The antibody covered a mixed surface on a Rieske domain-containing protein from Actinomycetes. Strands bearing alanine, valine, leucine and a tryptophan offered nonpolar contacts and open backbone edges, while acidic side chains lay among and around them.

Target sequence: MTDREPTWLPAGSRADLAAEGALVVSGPRGAIAVFDTPEGPRALSDTCTHGQASLCEGWVEDGTVECPAHLAVFSLRTGQALSGPATEPATAYRVEVRGDTVGVLLDATGPEGAG

Starting antibody Fv: VH: EVQLVESGGGLVQPGGSLRLSCAASGFAFRSSRMNWVRQAPGKGLEWVGEIKHVGGGYTTHYAESVKGRFTISRDDSKNSLYLQMNSLKTEDTAVYYCARFQRPKRIDGRTVAPENPWGQGTTVTVSS VL: DIVMTQTPLSLSVTPGQPASISCKSSQSLLGSNGYTYLNWVLQKPGQSPQRLIYEVSNRYSGVPDRFSGSGSGTDFTLKISRVEAEDVGVYYCMQDLRNYTFGQGTKLEIK

Backbone model:
């Protein structure tokens, strides 16, 4: 298992990400949002864990995203809920750009140290 | 080039049905909130309804005047938006536009204002 | 539903003169996130509607700076500092706080 590459799920072009600020793609565990940030693209599960709202519609500031419906704040790096009303984390995904395409690395079982 | 192109309009009798299509190109349709808006002859714009993207669970909302009679759907693999109109009334006579109403996003102090195109419209005439 | 009321419904302006259009919402358009959900749309004669201003005062790319928006809460204004022939059309305010509602439209004509 240590040699296996995670599945790369394309989310859209780099041009689309820049024009939109965020993209959403259907993943195996639900929708995944990809955000255009100064530190590079970041990805979280799109559904706000407090309720049925879309994080790709939220506001990004200083490495966090704020859910537009509930004002819950999540870390873009870790997915941790940083302020209420949400208490459960969002899932953070690694992002990998291949050519002009931004994609999300879906989970592979095993340690990150191989990568 | 960003485009929305409606089709499927026509003449139909009261009580009839009609299905409109909207073909999208040049933008991230999968990540977009999509809407139908209509304009009766000589009148202003009236919002008909919306359908959210996959992040919003494809949920739909409708103006009260069409609720229960109209259904919005989408096919992200075909970049297409649809409006199924049932139990049509003469007051449904209008030009029907598809449009994207994506709100601006703020990312670390900059505002990203996505292109919000409108189609050219397709005419629906409901008369006996 | 949030009702949007525009005044005037029609105005006729000498080229080069200013124009002002008022829009009032039946409830505050200020969201808890600090965003005010007020937009302006222009429909030129024989054309589809086009975006003009978002969040009260921000012009979309390609919109001339003679267009300006202002206001807060429930009261909003679109101003054109010097009207040109290409500005003829119907101007709509639109809220996007809860669903979408358009004002009745203001028809701008040149004298």
């Amino acid at each position: 298992m240590t040699d296996r590459e995670p599945t790369w799920l394309p989310a859209g072009s780099r041009a689309d990400l820049a024009a939109e600020g965020a993209l959403v793609v259907s993943g195996p565990r639900g929708a995944i949002a990809v955000f255009d940030t100064p530190e590079g693209p970041r990805a979280l599960s799109d559904t706000c864990t407090h309720g049925q709202a879309s994080l790709c519609e939220g506001w990004v500031e200083d490495g966090t995203v704020e859910c537009p419906a509930h004002l819950a704040v999540f870390s873009l790096r870790t997915g941790q809920a940083l302020s209420g009303p949400a208490t459960e984390p969002a899932t953070a995904y690694r992002v990998e750009v291949r050519g002009d395409t931004v994609g999300v690395l879906l989970d592979a079982t095993g340690p990150e140290g191989a990568g | 080039e960003v485009q929305l192109v409606e089709s499927g309009g026509g003449l139909v009798q009261p009580g009839g049905s009609l299905r409109l299509s909207c073909a999208a190109s040049g933008f991230a349709f999968r990540s977009s909130r999509m809407n139908w808006v209509r304009q009766a002859p000589g009148k202003g714009l009236e919002w008909v309804g919306e359908i959210k993207h996959v992040g919003g669970g494809y949920t739909t909302h409708y103006a009260e005047s069409v609720k229960g009679r109209f259904t919005i759907s989408r096919d992200d693999s075909k970049n297409s938006l649809y409006l199924q109109m049932n139990s049509l009334k003469t007051e449904d006579t209008a030009v029907y536009y598809c449009a994207r109403f994506q709100r601006p996003k703020r990312i670390d102090g900059r505002t990203v204002a996505p292109e919000n195109p409108w189609g050219q419209g397709t005419t629906v005439t409901v008369s006996s | 539903d949030i009702v949007m009321t525009q005044t005037p419904l029609s105005l006729s302006v000498t080229p080069g003169q200013p124009a002002s259009i008022s829009c009032k919402s039946s409830q505050s358009l200020l969201g808890s996130n600090g965003y005010t959900y007020l937009n302006w749309v222009l429909q030129k004669p024989g054309q589809s509607p086009q975006r003009l201003i978002y969040e009260v005062s921000n012009r979309y790319s390609g919109v001339p700076d003679r267009f300006s928006g202002s206001g807060s809460g429930t009261d909003f204004t679109l101003k054109i500092s010097r009207v040109e022939a290409e500005d003829v059309g119907v101007y709509y305010c639109m809220q996007d706080l809860r669903n979408y509602t358009f004002g009745q439209g203001t028809k701008l004509e040149i004298k």

The structures and binding outcomes described here were computed predictions and were not measured experimentally. Numbering is sequential along each chain, and antibody residues are marked heavy or light.

At the start, the first two heavy-chain binding loops met the strand around target V24. The long third loop, CDR-H3, reached from target E20 to target V60, and light Y35 rested against target W59. Each mutant was made from the running best, initially this design, and compared with it.

The first mutant carried heavy R106I in CDR-H3. The arginine had lain against target W59 and formed a backbone-to-backbone hydrogen bond with target V60. The calculation disfavored the change, and it was dropped. Isoleucine kept both interactions, although heavy Q102 lost its hydrogen bond to target E57. The contacts offered no firm explanation, but arginine's flat, charged end may have suited the tryptophan ring better than a branched hydrocarbon did.

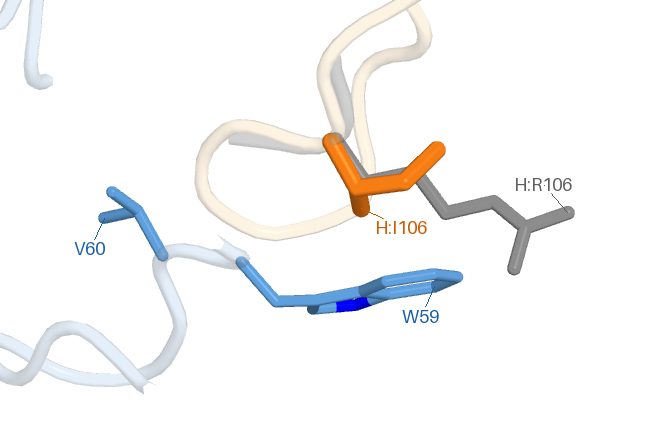
Heavy R106I beside target W59 and V60, with the old side chain gray, the new one orange and target residues blue. Only one of the repeated predictions is pictured each time, with dashes for its possible hydrogen bonds; only those that persist from model to model count as bonds in the text.

The second mutant combined heavy R30S and I107L. Heavy R30 had hydrogen-bonded to the backbone of target A11 and V24 and touched V25, while heavy I107 had contacted target G21, D36 and V60. The modelled interface was about as good as before, so the starting design stayed. Serine only grazed target V24, leucine kept target G21 and V60, and the heavy Q102 bond again disappeared. The arginine's backbone bonds therefore seemed dispensable.

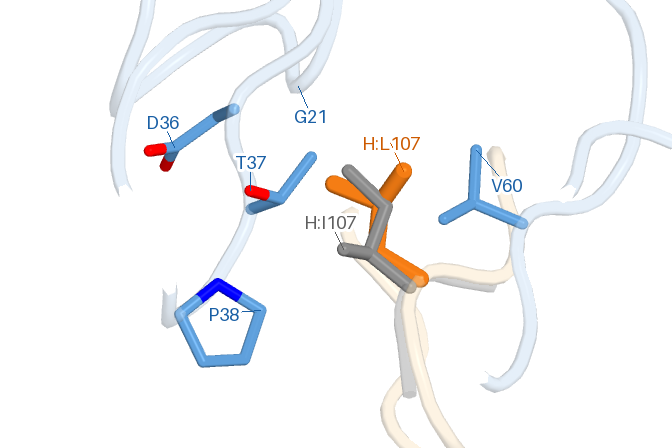
Heavy I107L among target G21, D36, P38 and V60.

Heavy V54I, heavy R106V and light N33V came next. Heavy V54 had sat against target V24 and A31, heavy R106 had engaged target W59 and V60, and light N33 had brushed that same tryptophan. This mutant was strongly disfavored by the calculation and was discarded. It could not be placed reliably on the target, so no contacts were available to show which change was responsible.

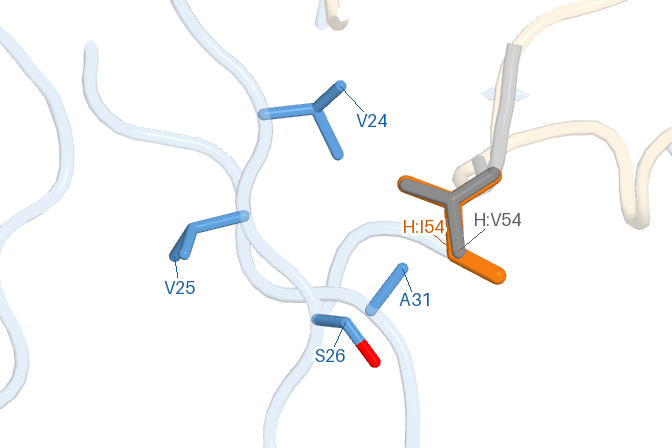
Heavy V54I with target V24, V25, S26 and A31.

The fourth mutant paired heavy R100W with light Y35M. The arginine had formed a salt bridge from CDR-H3 to target E20, and the tyrosine had leaned on target W59. The modelled interface deteriorated sharply, and neither change was kept. No dependable binding arrangement emerged. Replacing a charge partner with a bulky ring was a plausible cause, but so was removing the aromatic neighbor of the target's tryptophan.

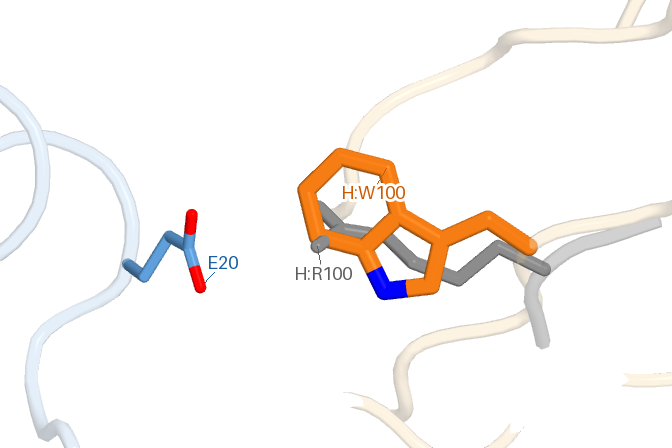
Heavy R100W beside target E20.

The fifth mutant carried heavy G56L in CDR-H2, where glycine had made only glancing contact with target S54. The calculation favored it, and it became the running best. Leucine settled against target A53 and S54, probably covering loop surface that glycine, lacking a side chain, could not reach. The gain came despite losing the heavy Q102 bond and the contacts of heavy K105 with target G21 and heavy D108 with target E61.

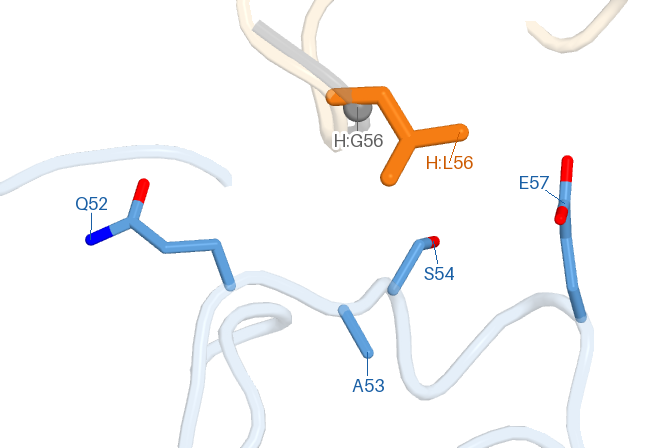
Heavy G56L with target Q52, A53, S54 and E57.

Heavy S31R, heavy V54T and light Y35F were then tried together. Heavy S31 had touched target L23 and hydrogen-bonded to the backbone of target V24. Heavy V54 had contacted target V24 and S26, and light Y35 target W59. The result was a much poorer modelled interface, and the changes were dropped. The antibody sat differently, with heavy R31 reaching target W59 and E66, heavy T54 on target W59 and E61, and light F35 grazing target E57. Possibly the original site could not accommodate a large arginine or a more polar replacement for valine.

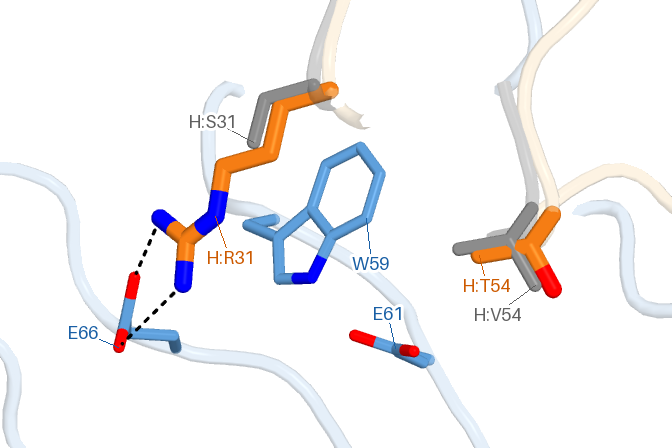
Heavy V54T and S31R near target W59, E61 and E66, with the old antibody laid onto the new pose.

The seventh mutant joined heavy R33K to heavy R106F. The first arginine had formed a salt bridge with target E57, and the second had lain along target W59 and V60. The calculation strongly disfavored the pair, leaving the running best in place. Although lysine preserved the positive charge, no trustworthy complex was predicted, and the cause remained unresolved.

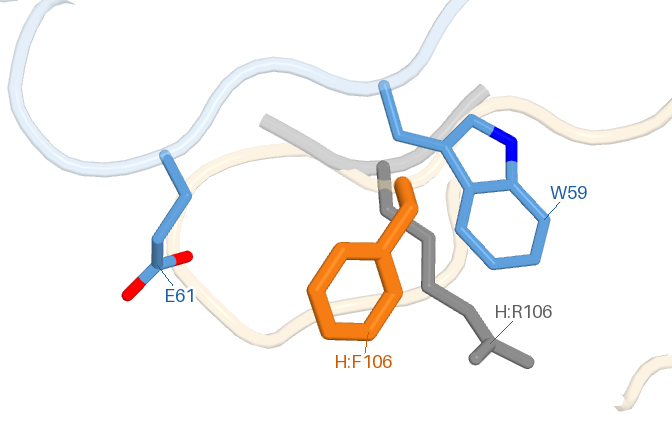
Heavy R106F near target W59 and E61, with the mutant laid onto the earlier design's pose.

The eighth mutant altered CDR-H1 with heavy R30Q and R33F. Heavy R30 had bonded to the backbone of target A11 and touched V25, while heavy R33 had paired with target E57. The modelled interface improved, and both changes were carried forward. Glutamine hydrogen-bonded to the backbone of target V24, and phenylalanine lay against target E57. Heavy Q102 regained its bond to that glutamate, and heavy K105 exchanged a backbone bond at target E20 for contact with target C56 and E57. Packing and neighboring polar groups may have more than replaced the salt bridge, though neither change was tested alone.

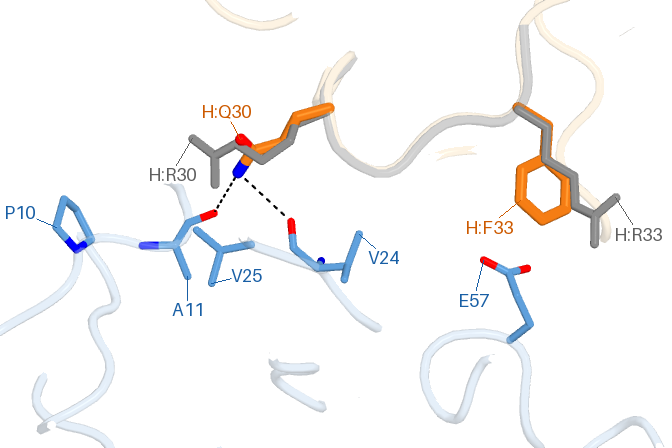
Heavy R30Q and R33F with target A11, V24, V25 and E57.

Heavy Q30S, heavy V112I and light N33D followed. The glutamine had bonded to the backbone of target V24, the valine had covered target E20 and G21, and the asparagine had rested on target W59. The calculation showed no clear preference, so the mutant was not adopted. Serine scarcely reached target V24, isoleucine retained target E20, and aspartate had no lasting contact. A new bond from heavy R110 to the backbone of target D36 may have offset these losses.

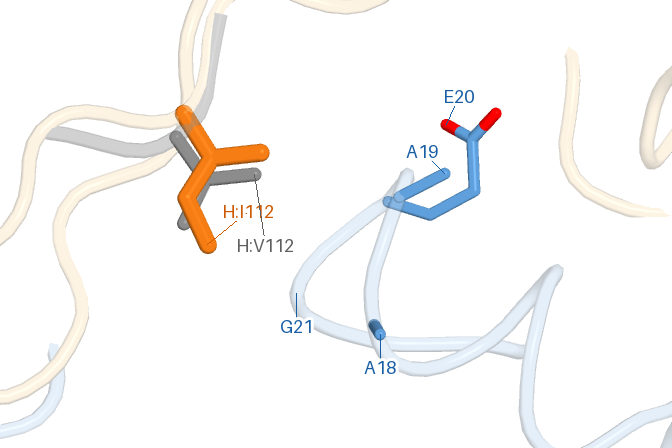
Heavy V112I beside target A18, A19, E20 and G21.

The tenth mutant carried light N33D alone, replacing the CDR-L1 asparagine that touched target W59. The modelled interface was essentially level with the running best, which stayed. Aspartate still met the tryptophan, while heavy Q30 lost its backbone bond. This light-chain position apparently tolerated a negative charge on a side chain of similar shape.

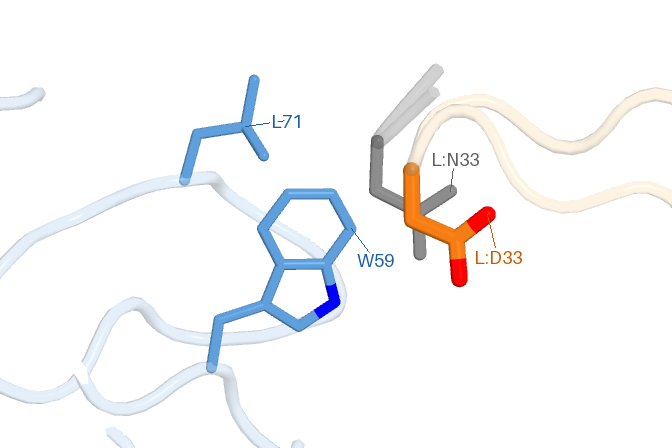
Light N33D with target W59 and L71.

The eleventh mutant combined heavy Q102N, heavy R103K and light N33D. Heavy Q102 had hydrogen-bonded to target E57, heavy R103 had lacked a consistent target partner, and light N33 had touched target W59. Favored by the calculation, this became the running best. Heavy N102 only skimmed target E20, heavy K103 remained without a partner, and light D33 grazed target W59. Light Y35 lost its packing there, and heavy Q30 its backbone bond. These contacts did not explain the gain. Since light N33D alone had been neutral, the heavy changes probably contributed, perhaps by influencing the shape of CDR-H3.

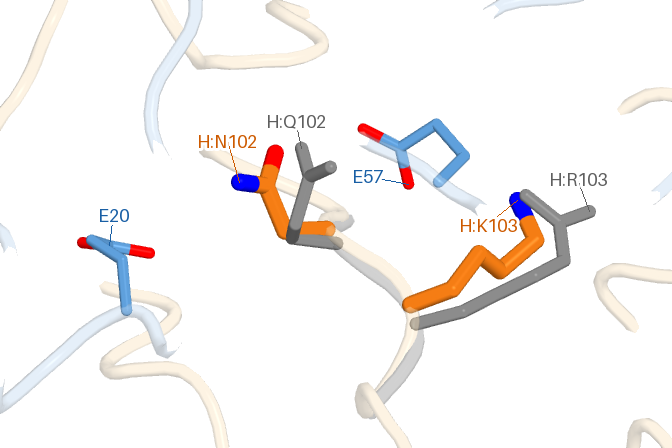
Heavy Q102N and R103K with target E20 and E57.

The next mutant carried heavy L56F and R106F. Leucine had covered target A53 and S54, and arginine had engaged target W59 and V60. The modelled interface deteriorated, and the pair was set aside. Heavy F56 shifted from target A53 toward E57, while heavy F106 preserved the arginine's contacts. Heavy V112 came away from target E20 and G21, and heavy K105 from target C56, suggesting that one or both rings had disturbed the seating of CDR-H3.

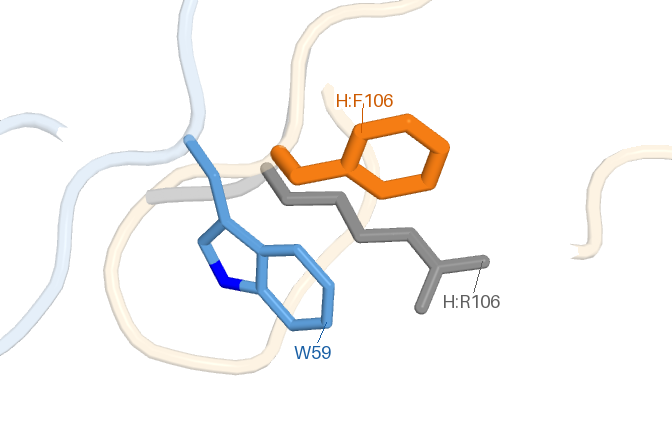
Heavy R106F beside target W59.

In the thirteenth mutant, heavy N102D accompanied heavy K105R. The asparagine had lightly touched target E20, while the lysine had contacted target A22 and C56 and formed a salt bridge with target E57. The calculation disfavored the combination, and it was not kept. Arginine formed salt bridges with target E20 and E57 and bonded to the backbone of target E20 and C56, but aspartate found no stable partner. A negative charge near these glutamates may have cost more than the added bonds returned.

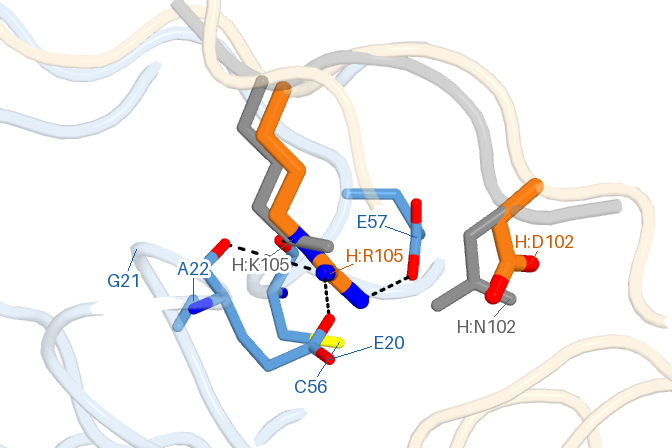
Heavy K105R and N102D among target E20, A22, C56 and E57.

Heavy Q30L, K105Y and R106M formed the fourteenth mutant. Glutamine had touched target V25, lysine target A22, C56 and E57, and arginine target W59 and V60. The modelled interface deteriorated severely, and the running best stood. The antibody's placement was too uncertain to assign contacts. Removing adjacent positive charges from a loop facing an acidic surface was one possible cause.

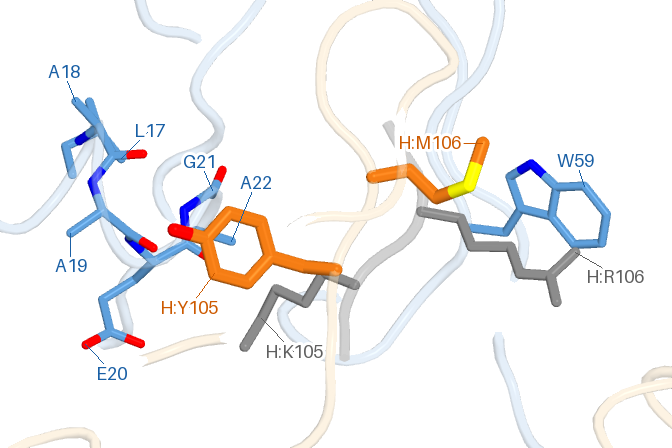
Heavy K105Y and R106M near target E20, A22 and W59, with the mutant laid onto the earlier design's pose.

The fifteenth mutant restored starting residues through heavy Q30R, heavy L56G and light D33N. The glutamine had contacted target V25, the leucine target A53 and S54, and the aspartate, faintly, target W59. This reversal was disfavored by the calculation and dropped. Arginine recovered its bonds to the backbone of target A11 and V24, and light N33 and Y35 returned to target W59, but glycine hardly reached target S54. Given the earlier result for heavy G56L alone, losing leucine was the likeliest cause.

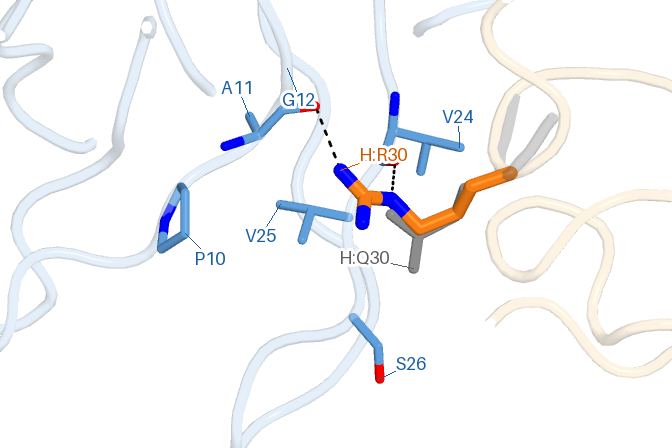
Heavy Q30R with target A11, V24, V25 and S26.

The sixteenth mutant paired heavy F33Y with heavy G55T. Phenylalanine had lain against target E57, and glycine had been just within reach of target V24, A31, D46 and S54. The calculation strongly disfavored it, so neither change survived. Tyrosine kept the glutamate contact, and threonine hydrogen-bonded to target D46 and pressed against T47 and S54. However, heavy H53 and V54 lost target V24, and heavy S31 lost target L23. The added side chain in CDR-H2 may have levered these residues off the strand.

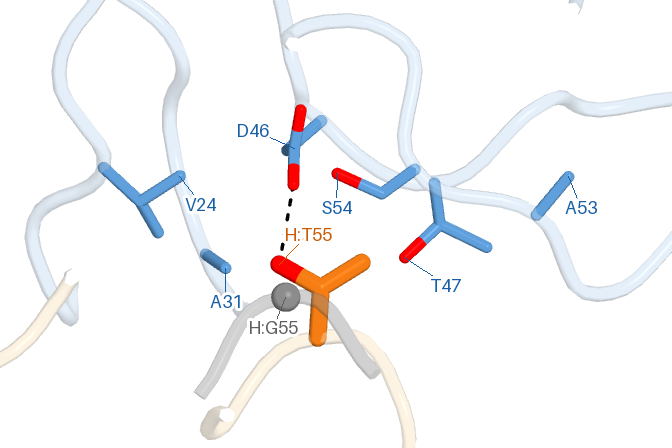
Heavy G55T among target V24, A31, D46, T47 and S54.

Heavy F27Y, L56R and R106N made up the seventeenth mutant. Phenylalanine had brushed target D16, leucine had covered target A53 and S54, and arginine had met target W59 and V60. The modelled interface deteriorated, and the changes were rejected. Tyrosine and asparagine kept their predecessors' contacts. Heavy R56 left target A53 and formed a salt bridge with target E57, while heavy K105 lost its own. The new arginine may simply have displaced an existing charge partner while sacrificing leucine's packing.

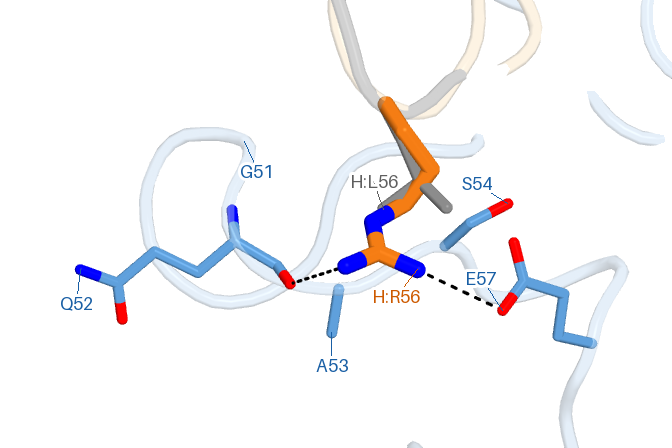
Heavy L56R with target Q52, A53, S54 and E57.

The best design overall was the eleventh mutant, carrying heavy R30Q, R33F, G56L, Q102N and R103K together with light N33D. The calculation strongly favored it over the start, and its interface was predicted with confidence.

Final antibody Fv: VH: EVQLVESGGGLVQPGGSLRLSCAASGFAFQSSFMNWVRQAPGKGLEWVGEIKHVGLGYTTHYAESVKGRFTISRDDSKNSLYLQMNSLKTEDTAVYYCARFNKPKRIDGRTVAPENPWGQGTTVTVSS VL: DIVMTQTPLSLSVTPGQPASISCKSSQSLLGSDGYTYLNWVLQKPGQSPQRLIYEVSNRYSGVPDRFSGSGSGTDFTLKISRVEAEDVGVYYCMQDLRNYTFGQGTKLEIK

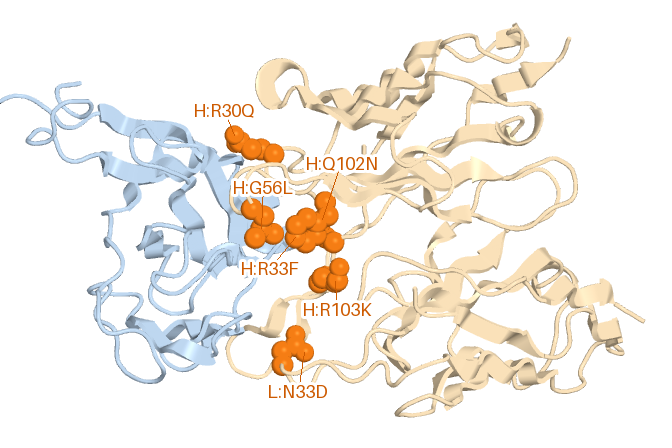
The final complex, with the target pale blue, the antibody pale orange and side chains that differ from the start as orange spheres.

Taken together, the predictions favored an interface carried by the heavy chain. Small heavy S31, with heavy H53 and nonpolar V54, held the strand around target V24. Leucine at heavy 56 covered target A53 and S54, the only gain traced to a single change. Phenylalanine at heavy 33, introduced alongside glutamine at heavy 30, lay against target E57. In CDR-H3, the favored design kept basic heavy R100 and K105 opposite target E20 and E57, nonpolar heavy I107 and V112 over target G21, and backbone bonds from heavy R106 and D108 to target V60. Heavy 30 and light 33 were comparatively tolerant.

The predictions argued against replacing heavy R106 beside target W59, since every mutant that did so fared worse, although only isoleucine was tested alone. Combined changes also cast doubt on added bulk at heavy 31 or 55, an acid at heavy 102, phenylalanine or arginine at heavy 56, and loss of charge at heavy 100 or 105. Extra hydrogen bonds and salt bridges were no guarantee of improvement, and the calculation favored added packing that left the antibody seated on the target's strands.